Design review: a nanobody against a Knr4/Smi1-like domain-containing protein from Neobacillus

Target, the Knr4/Smi1-like domain-containing protein: MHLQIHETLSILENWRDKGFRKLSNGTEIICHVPKIGPEAWLHLVYAPLPEETIDSLEQHVVAKKMPQVLKEFYRKMNGINLFSDVFCVNGLRTSYVRTGNESIQPYDLVTLDSGRHKECPNSWLIFGSYSWDGSHVVMDTSESDNPKVFRIERWTTNILLEWDYFSEWLNSETVRVQTLFDENGYQIDPSIPTV
Binder, the starting nanobody: QVQLVESGGGSVQAGGSLRLSCAASGNVYRLKQMGWFRQGPGKEREGVASIFLDDGSTYYTDSVKGRFTISQDNAKNTIYLQMNSLKPEDTAMYFCAGSGQFFDGLDFLVGFRYWGRGTQVTVSS

Structure prediction before any mutation:
């Protein structure tokens, strides 16, 4: 087991005190922030994918390979949107229905991965992003079952920051970004970059 | 983060016109759909109009069809609501909202995760 995200899960559990709903499609919406809008929620956690769906998804990414740590992640959740989309892990759109709860879907992994800068190596998998600057979160699928994670500029291949593995990125960024929000889920100072 | 800022609200006599604007800033390439919602005194927030930013497809609630027109200027990341033939029942706080996904119709507020602070429209008889 490569995935070690207990810190992120604990943080999300704590935020449930500020509101929690499980939608009919299995999506969890966490921490109601009504000053933003009547149905604004701080975190979205999408329902897990079946193993055969994960295998199919792997065939549709540019690299035609998904590291084991990311497969482990999708067995637990089909993506997440954290802190009003400050950053996210992309997932599979399981429905293109445009009404009701079925329309609530993660940012699409296949579409976003394929929309990469032309100089990105084919072995790279773009699996997330930051909203502040549109930067992408990437792993090199040729490296290992639990490769390095890095953030690249949106329109280039320039590496801005690196982490030793997926869970380090997710846990440390969840901890860091949480400090930018008050106890009720509102950004303390919107002028401070979230990257 | 996507920020939405409304403008153009105000007071007008029945039969008059107003044009609302909503400028989006920040990570706007995530936006797929924007729309206008309103909340009248003592009422629930309801959808008024929405527009798909990719192809310009629009939806309107029945009570505003033929009177209101939603439009976009993609170069400015801005949508507009042209409100003609205004009636006292159009009096409300008007909110701009945005979504990173496409939703048909106007009934599903959970899908609109980005919201402005609202602009007041008052129509006197």
């Amino acid at each position: 087991m490569h995935l070690q995200i207990h810190e992120t899960l604990s943080i999300l559990e704590n935020w449930r005190d500020k509101g929690f709903r499980k939608l009919s499609n299995g999506t969890e919406i966490i921490c109601h922030v009504p000053k933003i809008g009547p149905e604004a929620w701080l975190h979205l956690v999408y329902a897990p994918l079946p193993e055969e769906t994960i295998d199919s998804l792997e065939q549709h990414v540019v690299a035609k390979k998904m590291p084991q740590v990311l497969k482990e992640f999708y067995r637990k959740m089909n993506g997440i949107n954290l802190f009003s989309d400050v950053f996210c892990v992309n997932g599979l759109r399981t429905s293109y229905v445009r009404t009701g709860n079925e329309s609530i879907q993660p940012y699409d992994l296949v579409t976003l991965d394929s929309g990469r800068h032309k100089e990105c190596p084919n072995s790279w998998l773009i699996f997330g992003s930051y909203s502040w600057d549109g930067s992408h979160v990437v792993m090199d699928t040729s490296e290992s079952d639990n490769p390095k994670v890095f953030r690249i500029e949106r329109w280039t291949t320039n590496i801005l920051l690196e982490w030793d593995y997926f869970s380090e990125w997710l846990n440390s960024e969840t901890v860091r970004v949480q400090t930018l929000f008050d106890e009720n889920g509102y950004q303390i100072d919107p002028s401070i970059p979230t990257v | 983060q996507v920020q939405l800022v409304e403008s153009g609200g105000g007071s007008v006599q029945a039969g008059g016109s107003l044009r609302l604007s909503c400028a989006a800033s920040g990570n706007v390439y995530r936006l797929k759909q924007m729309g206008w919602f309103r909340q009248g005194p003592g009422k629930e927030r309801e959808g008024v109009a929405s527009i798909f930013l990719d192809d310009g497809s629009t939806y309107y609630t029945d009570s505003v069809k033929g009177r209101f027109t939603i439009s976009q200027d993609n170069a400015k990341n801005t949508i507009y609501l042209q409100m003609n033939s205004l009636k006292p029942e159009d009096t409300a706080m008007y909110f701009c909202a945005g979504s990173g996904q496409f939703f048909d119709g106007l009934d599903f507020l959970v899908g609109f995760r980005y919201w402005g602070r609202g602009t007041q429209v008052t129509v006197s008889s």

Every structure and every outcome below is computed by a prediction model; no assay has measured any of them.

Trial 1. Versus the reference, here the starting nanobody, phenylalanine in place of Arg30 is predicted to bind about equally well. Arg30, in CDR1, packs against the target's Tyr107 and Ser131 and hydrogen-bonds to its Ser129. Phe30 keeps only the Ser131 contact. Elsewhere, the binder's Gln1 gains packing on Trp132, while Gln101 loses its packing on Gln105. The arginine's polar contacts therefore seem dispensable, perhaps because the aromatic ring offsets them. The reference does not change.

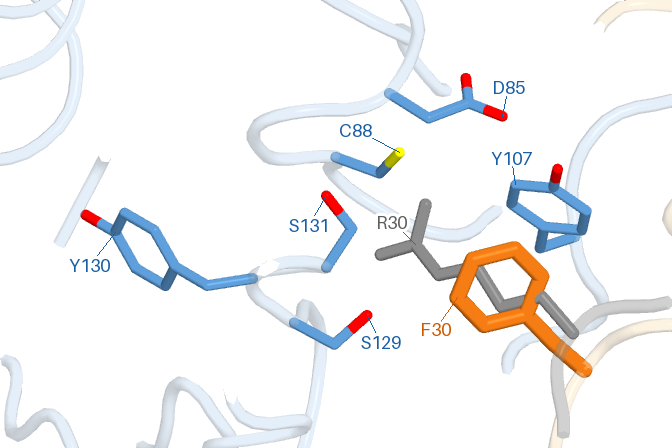
Phenylalanine in place of Arg30, with the old side chain in gray, the new one in orange and target residues including Tyr107, Ser129 and Ser131 in blue. These views use one predicted model apiece and draw its polar contacts as dashes; the text counts only contacts that most of the models share.

Trial 2. Introduced into the binder together, tyrosine in place of Phe103, proline in place of Phe108 and lysine in place of Arg113 give a predicted affinity that is badly compromised. All three sit in CDR3. In the reference, Phe103 packs on the target's Ser103 and Ile104, Phe108 covers Gly100, Asn101 and Ile104, and Arg113 packs on Leu44 and forms a salt bridge with Asp85. The model is unsure of the new complex, so the replacement contacts cannot be read. Lysine keeps the positive charge and tyrosine the ring, whereas proline removes an aromatic side chain, but the trial cannot divide the blame. The reference stands.

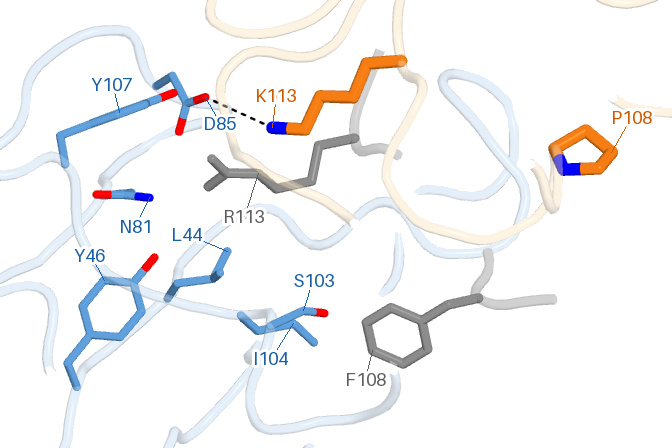
Lysine in place of Arg113 and proline in place of Phe108, near target residues Leu44, Asp85, Asn101 and Ile104.

Trial 3. With asparagine in place of Val110, the predicted consequence for complex formation with the target is a large loss. Val110 lies in CDR3 and packs on the target's Glu39. No trustworthy pose emerges for Asn110. A likely reason is polarity: asparagine gives up the greasy surface that valine offers here. The reference is kept.

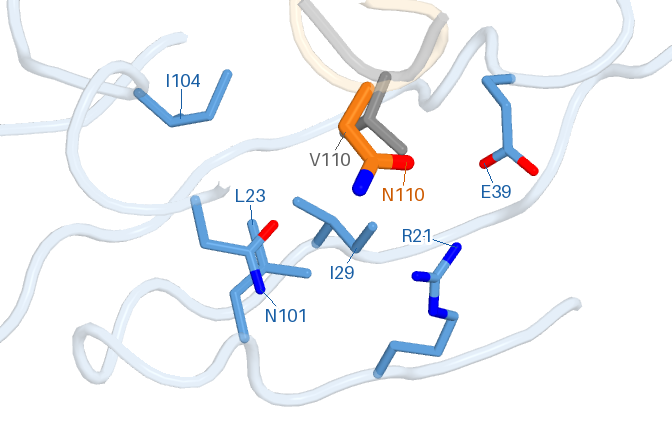
Asparagine in place of Val110, laid onto the earlier design's pose, near target residues Leu23, Glu39 and Ile104.

Trial 4. Versus the reference, the combination of leucine in place of Gln101, tyrosine in place of Leu109 and tyrosine in place of Val110 is predicted to bind far worse. These are CDR3 positions. Gln101 packs on the target's Ile104 and Gln105, and its side chain hydrogen-bonds to the backbone of Gln105; Leu109 and Val110 both rest on Glu39. Leucine cannot make that hydrogen bond, and two bulky rings may crowd the space around Glu39. With the pose uncertain, neither effect can be singled out. The reference carries on unchanged.

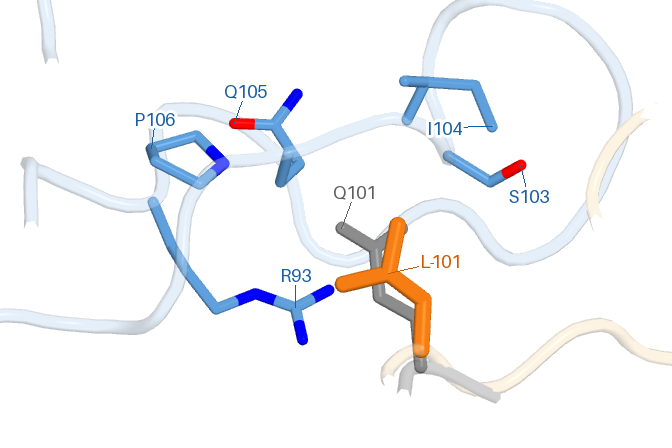
Leucine in place of Gln101, laid onto the earlier design's pose, near target residues Ile104 and Gln105.

Trial 5. Introduced into the binder, arginine in place of Gln101 gives a predicted affinity that is severely compromised. This mutation stands alone, so the fall belongs to position 101. The reference glutamine packs on the target's Ile104 and Gln105 and reaches the Gln105 backbone with a hydrogen bond. The prediction does not place Arg101 reliably. A longer, charged side chain may simply not fit where a neutral one did. Gln101 stays in the reference.

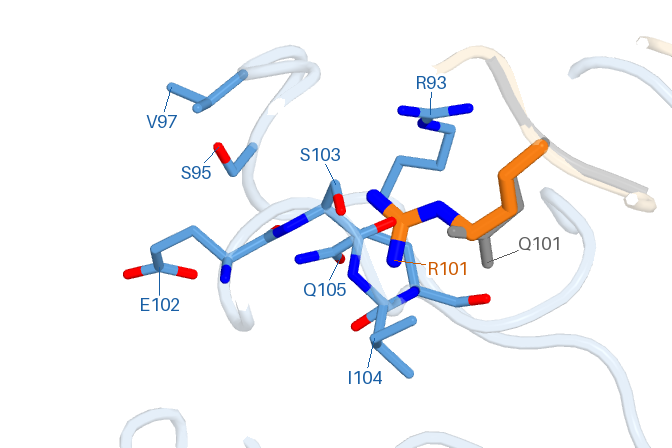
Arginine in place of Gln101, laid onto the earlier design's pose, near target residues Arg93, Ile104 and Gln105.

Trial 6. With tyrosine in place of Phe52 and glutamate in place of Phe103, the predicted consequence for complex formation with the target is a loss. Phe52, in CDR2, only grazes the target's Arg98, while Phe103, in CDR3, packs on Ser103 and Ile104. Glutamate puts a charge where an aromatic ring met the hydrophobic Ile104, which makes it the likelier culprit, though the pair was not separated and the modelled pose is doubtful. Neither mutation is carried forward.

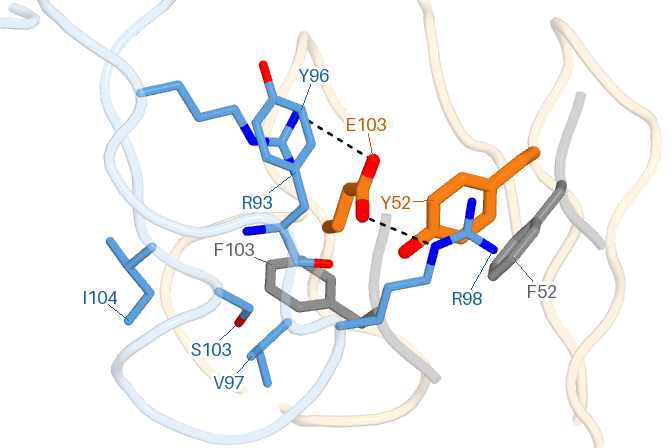
Glutamate in place of Phe103 and tyrosine in place of Phe52, near target residues Arg98, Ser103 and Ile104.

Trial 7. Versus the reference, arginine in place of Tyr29 combined with arginine in place of Gln101 is predicted to bind far worse. Tyr29, in CDR1, packs on the target's Gly134 and Arg154 and hydrogen-bonds to the backbone of Gly134. An arginine there sets like charges near each other at Arg154. Arg101 alone already brings a large predicted loss, so the share due to position 29 is unknown, and the pose gives no dependable contacts. The reference holds.

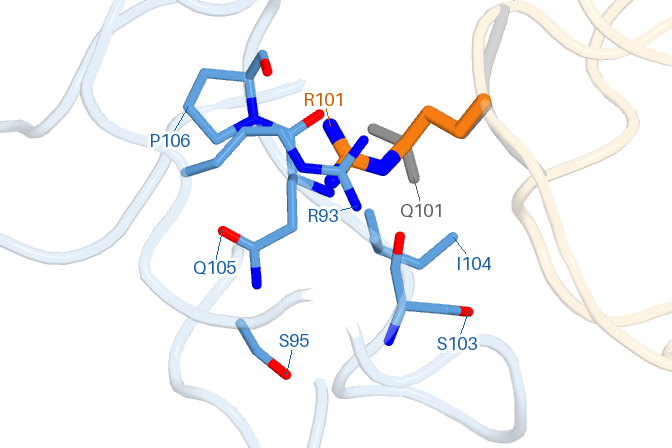
Arginine in place of Gln101, laid onto the earlier design's pose, near target residues Arg93, Ile104 and Gln105.

Trial 8. Introduced into the binder as a set, tyrosine in place of Phe102, tryptophan in place of Phe108 and serine in place of Gly111 give a predicted affinity that is heavily compromised. In CDR3, Phe102 packs on the target's Arg98, Phe108 packs on Gly100, Asn101 and Ile104, and Gly111 makes only marginal contact with Ile104. Both aromatic positions remain aromatic, so loss of ring character is not the explanation; tryptophan's extra bulk may be. The uncertain pose leaves that open. The reference is retained.

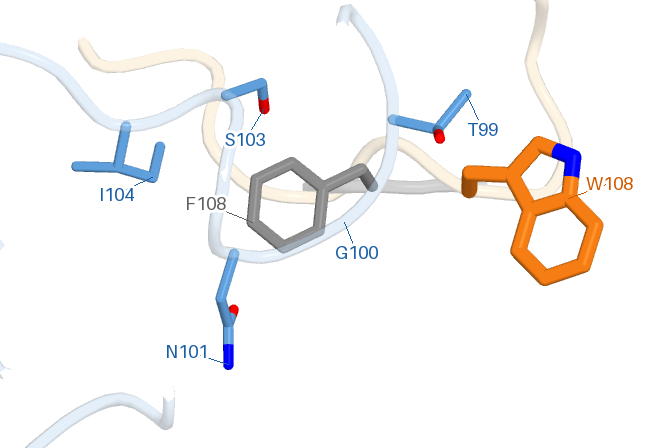
Tryptophan in place of Phe108, laid onto the earlier design's pose, near target residues Gly100, Asn101 and Ile104.

Trial 9. With proline in place of Phe108, and nothing else changed, the predicted consequence for complex formation with the target is a loss. Phe108 is the CDR3 residue that spreads over the target's Gly100, Asn101 and Ile104. Proline has no aromatic ring to cover them, which plausibly explains the fall, although the contacts of Pro108 are not reliably modelled. The drop is smaller than in trial 2, where proline came with two other mutations. Phe108 remains in the reference.

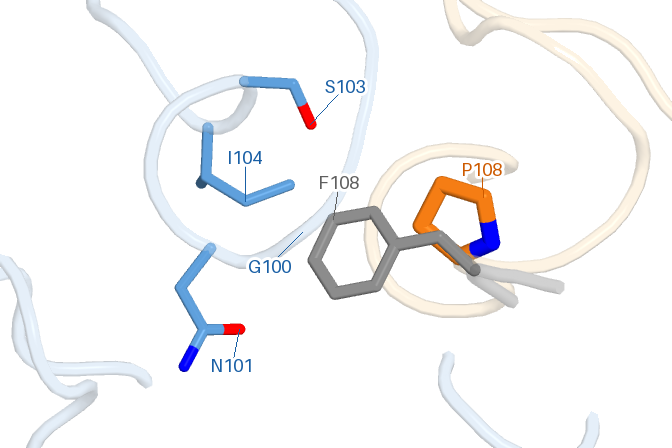
Proline in place of Phe108, near target residues Gly100, Asn101, Ser103 and Ile104.

Trial 10. Versus the reference, lysine in place of Arg30 with glycine in place of both Phe102 and Phe108 is predicted to bind far worse. The two phenylalanines pack on the target's Arg98 and on its Gly100, Asn101 and Ile104, respectively; glycine has no side chain to do either job. Lysine keeps the charge of Arg30. Losing two rings is the simplest reading, but the three mutations are not isolated and the complex is poorly defined. The reference stays put.

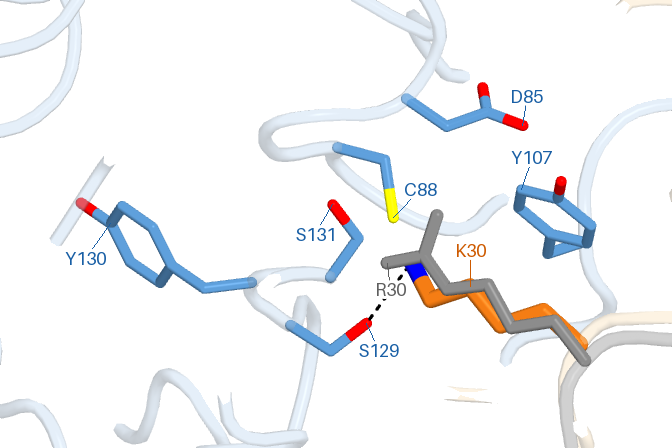
Lysine in place of Arg30, near target residues Asp85, Tyr107, Ser129 and Ser131.

Trial 11. Introduced into the binder, asparagine in place of Tyr29 gives a predicted affinity that is compromised. This is a single mutation in CDR1. Tyr29 packs on the target's Gly134 and Arg154 and hydrogen-bonds to the Gly134 backbone. Asparagine is smaller and lacks the ring, so it probably covers less of this patch, though its own contacts cannot be read with confidence. Tyr29 is kept.

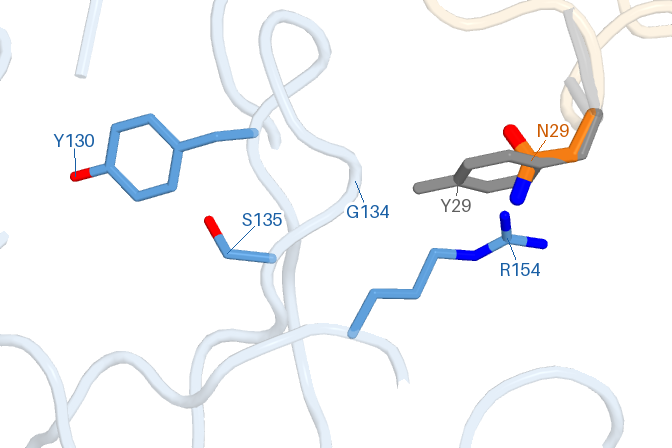
Asparagine in place of Tyr29, laid onto the earlier design's pose, near target residues Gly134 and Arg154.

Trial 12. With glutamate in place of Val110, the predicted consequence for complex formation with the target is a loss. Val110 packs on the target's Glu39, so the mutation probably brings two negative charges together. Charge cannot be the whole story at this position, since neutral asparagine falls further in trial 3. The model offers no firm placement for Glu110. The reference keeps valine.

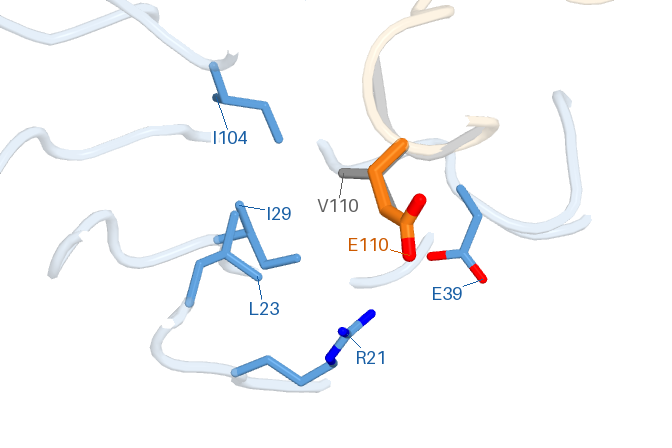
Glutamate in place of Val110, near target residues Leu23, Glu39 and Ile104.

Trial 13. Versus the reference, isoleucine in place of Val110 is predicted to bind better. Ile110 keeps the packing on the target's Glu39 and adds Ile104, as might be expected of a slightly larger hydrophobic side chain. The gain comes despite losses in CDR1, where Asn27 gives up its packing on Ser131 and its hydrogen bond to that residue's backbone, and Tyr29 its packing on Gly134. Ile110 is carried forward, and this design becomes the reference.

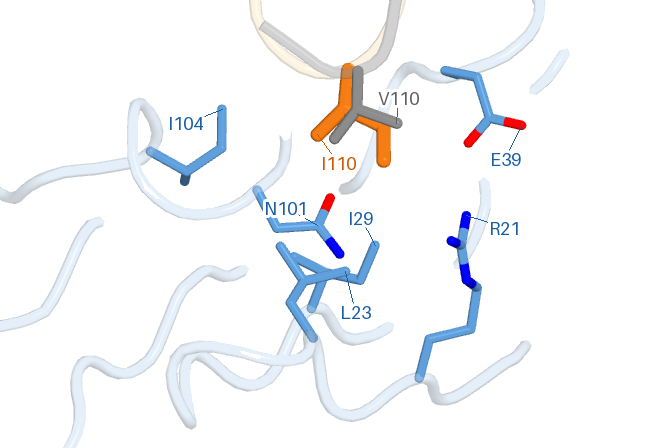
Isoleucine in place of Val110, near target residues Leu23, Glu39 and Ile104.

Trial 14. Introduced into the new reference, leucine in place of Tyr29, threonine in place of Phe52 and tyrosine in place of Leu109 give a predicted affinity that is greatly compromised. Tyr29 and Phe52 now only skim the target's Arg154 and Arg98, whereas Leu109 packs on Pro38 and Glu39. That makes position 109 a reasonable suspect, with tyrosine perhaps too bulky, but nothing isolates it and the pose is unconvincing. The reference stays with Ile110 alone added.

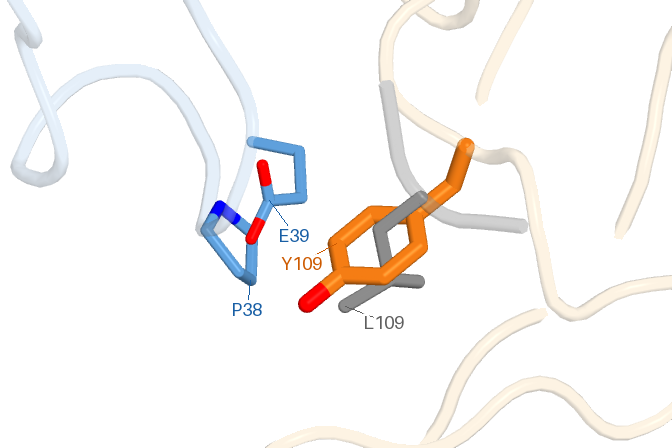
Tyrosine in place of Leu109, near target residues Pro38 and Glu39.

Trial 15. With arginine in place of Phe108 and leucine in place of Ile110, the predicted consequence for complex formation with the target is a large loss. Phe108 packs on the target's Gly100, Asn101 and Ile104, and Ile110 on Glu39 and Ile104. Leucine is still hydrophobic, while arginine trades a ring for a charge, so arginine looks the more disruptive. The two were not tested apart, and the new contacts are unclear. Both reference residues remain.

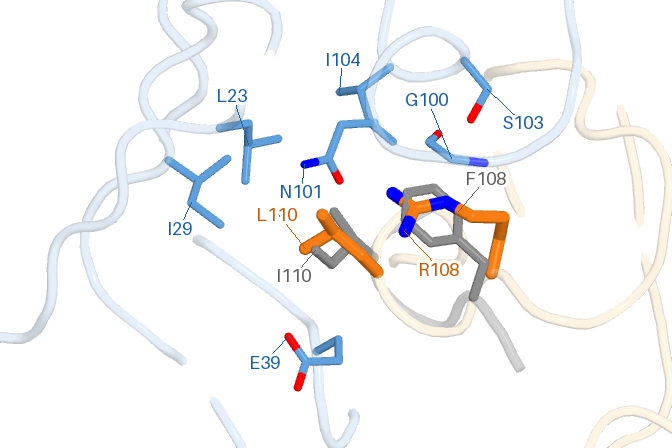
Leucine in place of Ile110 and arginine in place of Phe108, near target residues Glu39, Gly100, Asn101 and Ile104.

Trial 16. Versus the reference, phenylalanine in place of Tyr29 together with tyrosine in place of Phe108 is predicted to bind better. Phe29 packs on the target's Gly134 and Arg154, where Tyr29 had only skimmed Arg154. Tyr108 retains the packing on Gly100, Asn101 and Ile104 and adds a hydrogen bond to Asn101, a partner its hydroxyl group makes possible. Asn27 also regains its contacts with Ser131. The pair shares the credit. Both mutations join Ile110 in the reference.

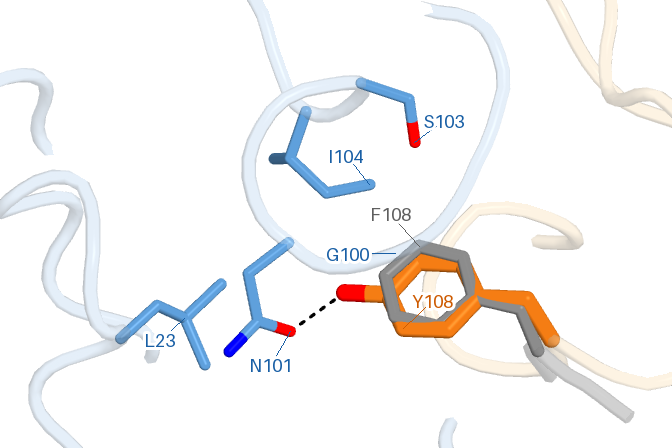
Tyrosine in place of Phe108, near target residues Gly100, Asn101 and Ile104.

Trial 17. Introduced into the binder, aspartate in place of Asn27, serine in place of Arg30 and tyrosine in place of Phe102 give a predicted affinity that is improved. Asp27 packs on the target's Val86 and Ser131 and hydrogen-bonds to Thr194 and the Trp132 backbone; Asn27 had reached only Ser131. Ser30 packs on Asp85 but gives up Arg30's contacts with Tyr107, Ser129 and Ser131. Tyr102 still packs on Arg98. Val28 gains a backbone-to-backbone hydrogen bond with Ser131. The added polar contacts of Asp27 may help most, but the three mutations are not separated. All three are carried forward.

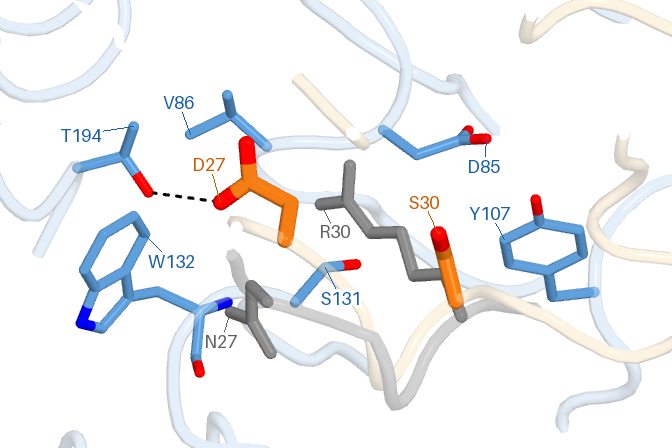
Aspartate in place of Asn27 and serine in place of Arg30, with the old binder laid onto the new pose, near target residues Asp85, Ser131, Trp132 and Thr194.

The best design overall is the one from trial 17, with Asp27, Phe29, Ser30, Tyr102, Tyr108 and Ile110. It is predicted to bind far better than the starting nanobody.

Final binder: QVQLVESGGGSVQAGGSLRLSCAASGDVFSLKQMGWFRQGPGKEREGVASIFLDDGSTYYTDSVKGRFTISQDNAKNTIYLQMNSLKPEDTAMYFCAGSGQYFDGLDYLIGFRYWGRGTQVTVSS

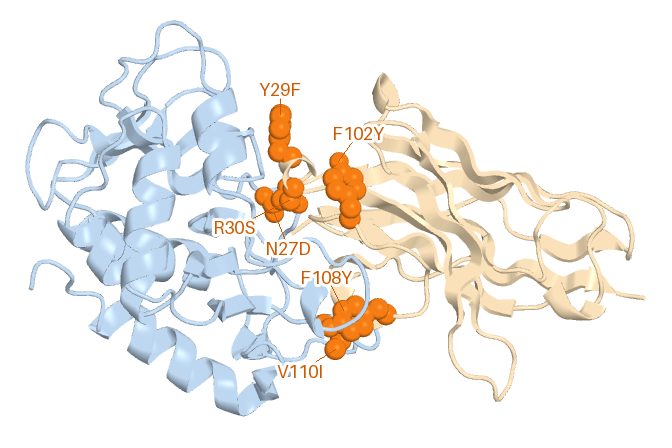
The whole final complex, with the target in pale blue, the binder in pale orange and the side chains that differ from the start as orange spheres.

What this target wants, as far as the predictions go, is a CDR3 that is largely hydrophobic and aromatic, supported by a compact CDR1. Position 110, beside Glu39, favors isoleucine over valine; asparagine and glutamate both lose there on their own. Position 108, over Gly100, Asn101 and Ile104, favors a ring, with tyrosine in a winning pair; proline alone loses, and tryptophan, glycine and arginine appear only in losing combinations. Gln101 is best left alone, since arginine there is costly by itself.

In CDR1, position 29 favors phenylalanine near Gly134 and Arg154, again from a pair, and asparagine alone loses. Arg30 is replaceable: phenylalanine matches it, and serine sits in a winning set. Aspartate at 27 looks promising on the same shared evidence.

Other lessons are looser. Tyrosine at 102 appears in one losing set and one winning set, so its effect is unresolved. Phe103, Leu109 and Arg113, with its salt bridge to Asp85, were changed only in losing combinations; keeping them is the cautious choice. Above all, the predictions advise against polar or charged replacements at 110 and against losing the ring at 108.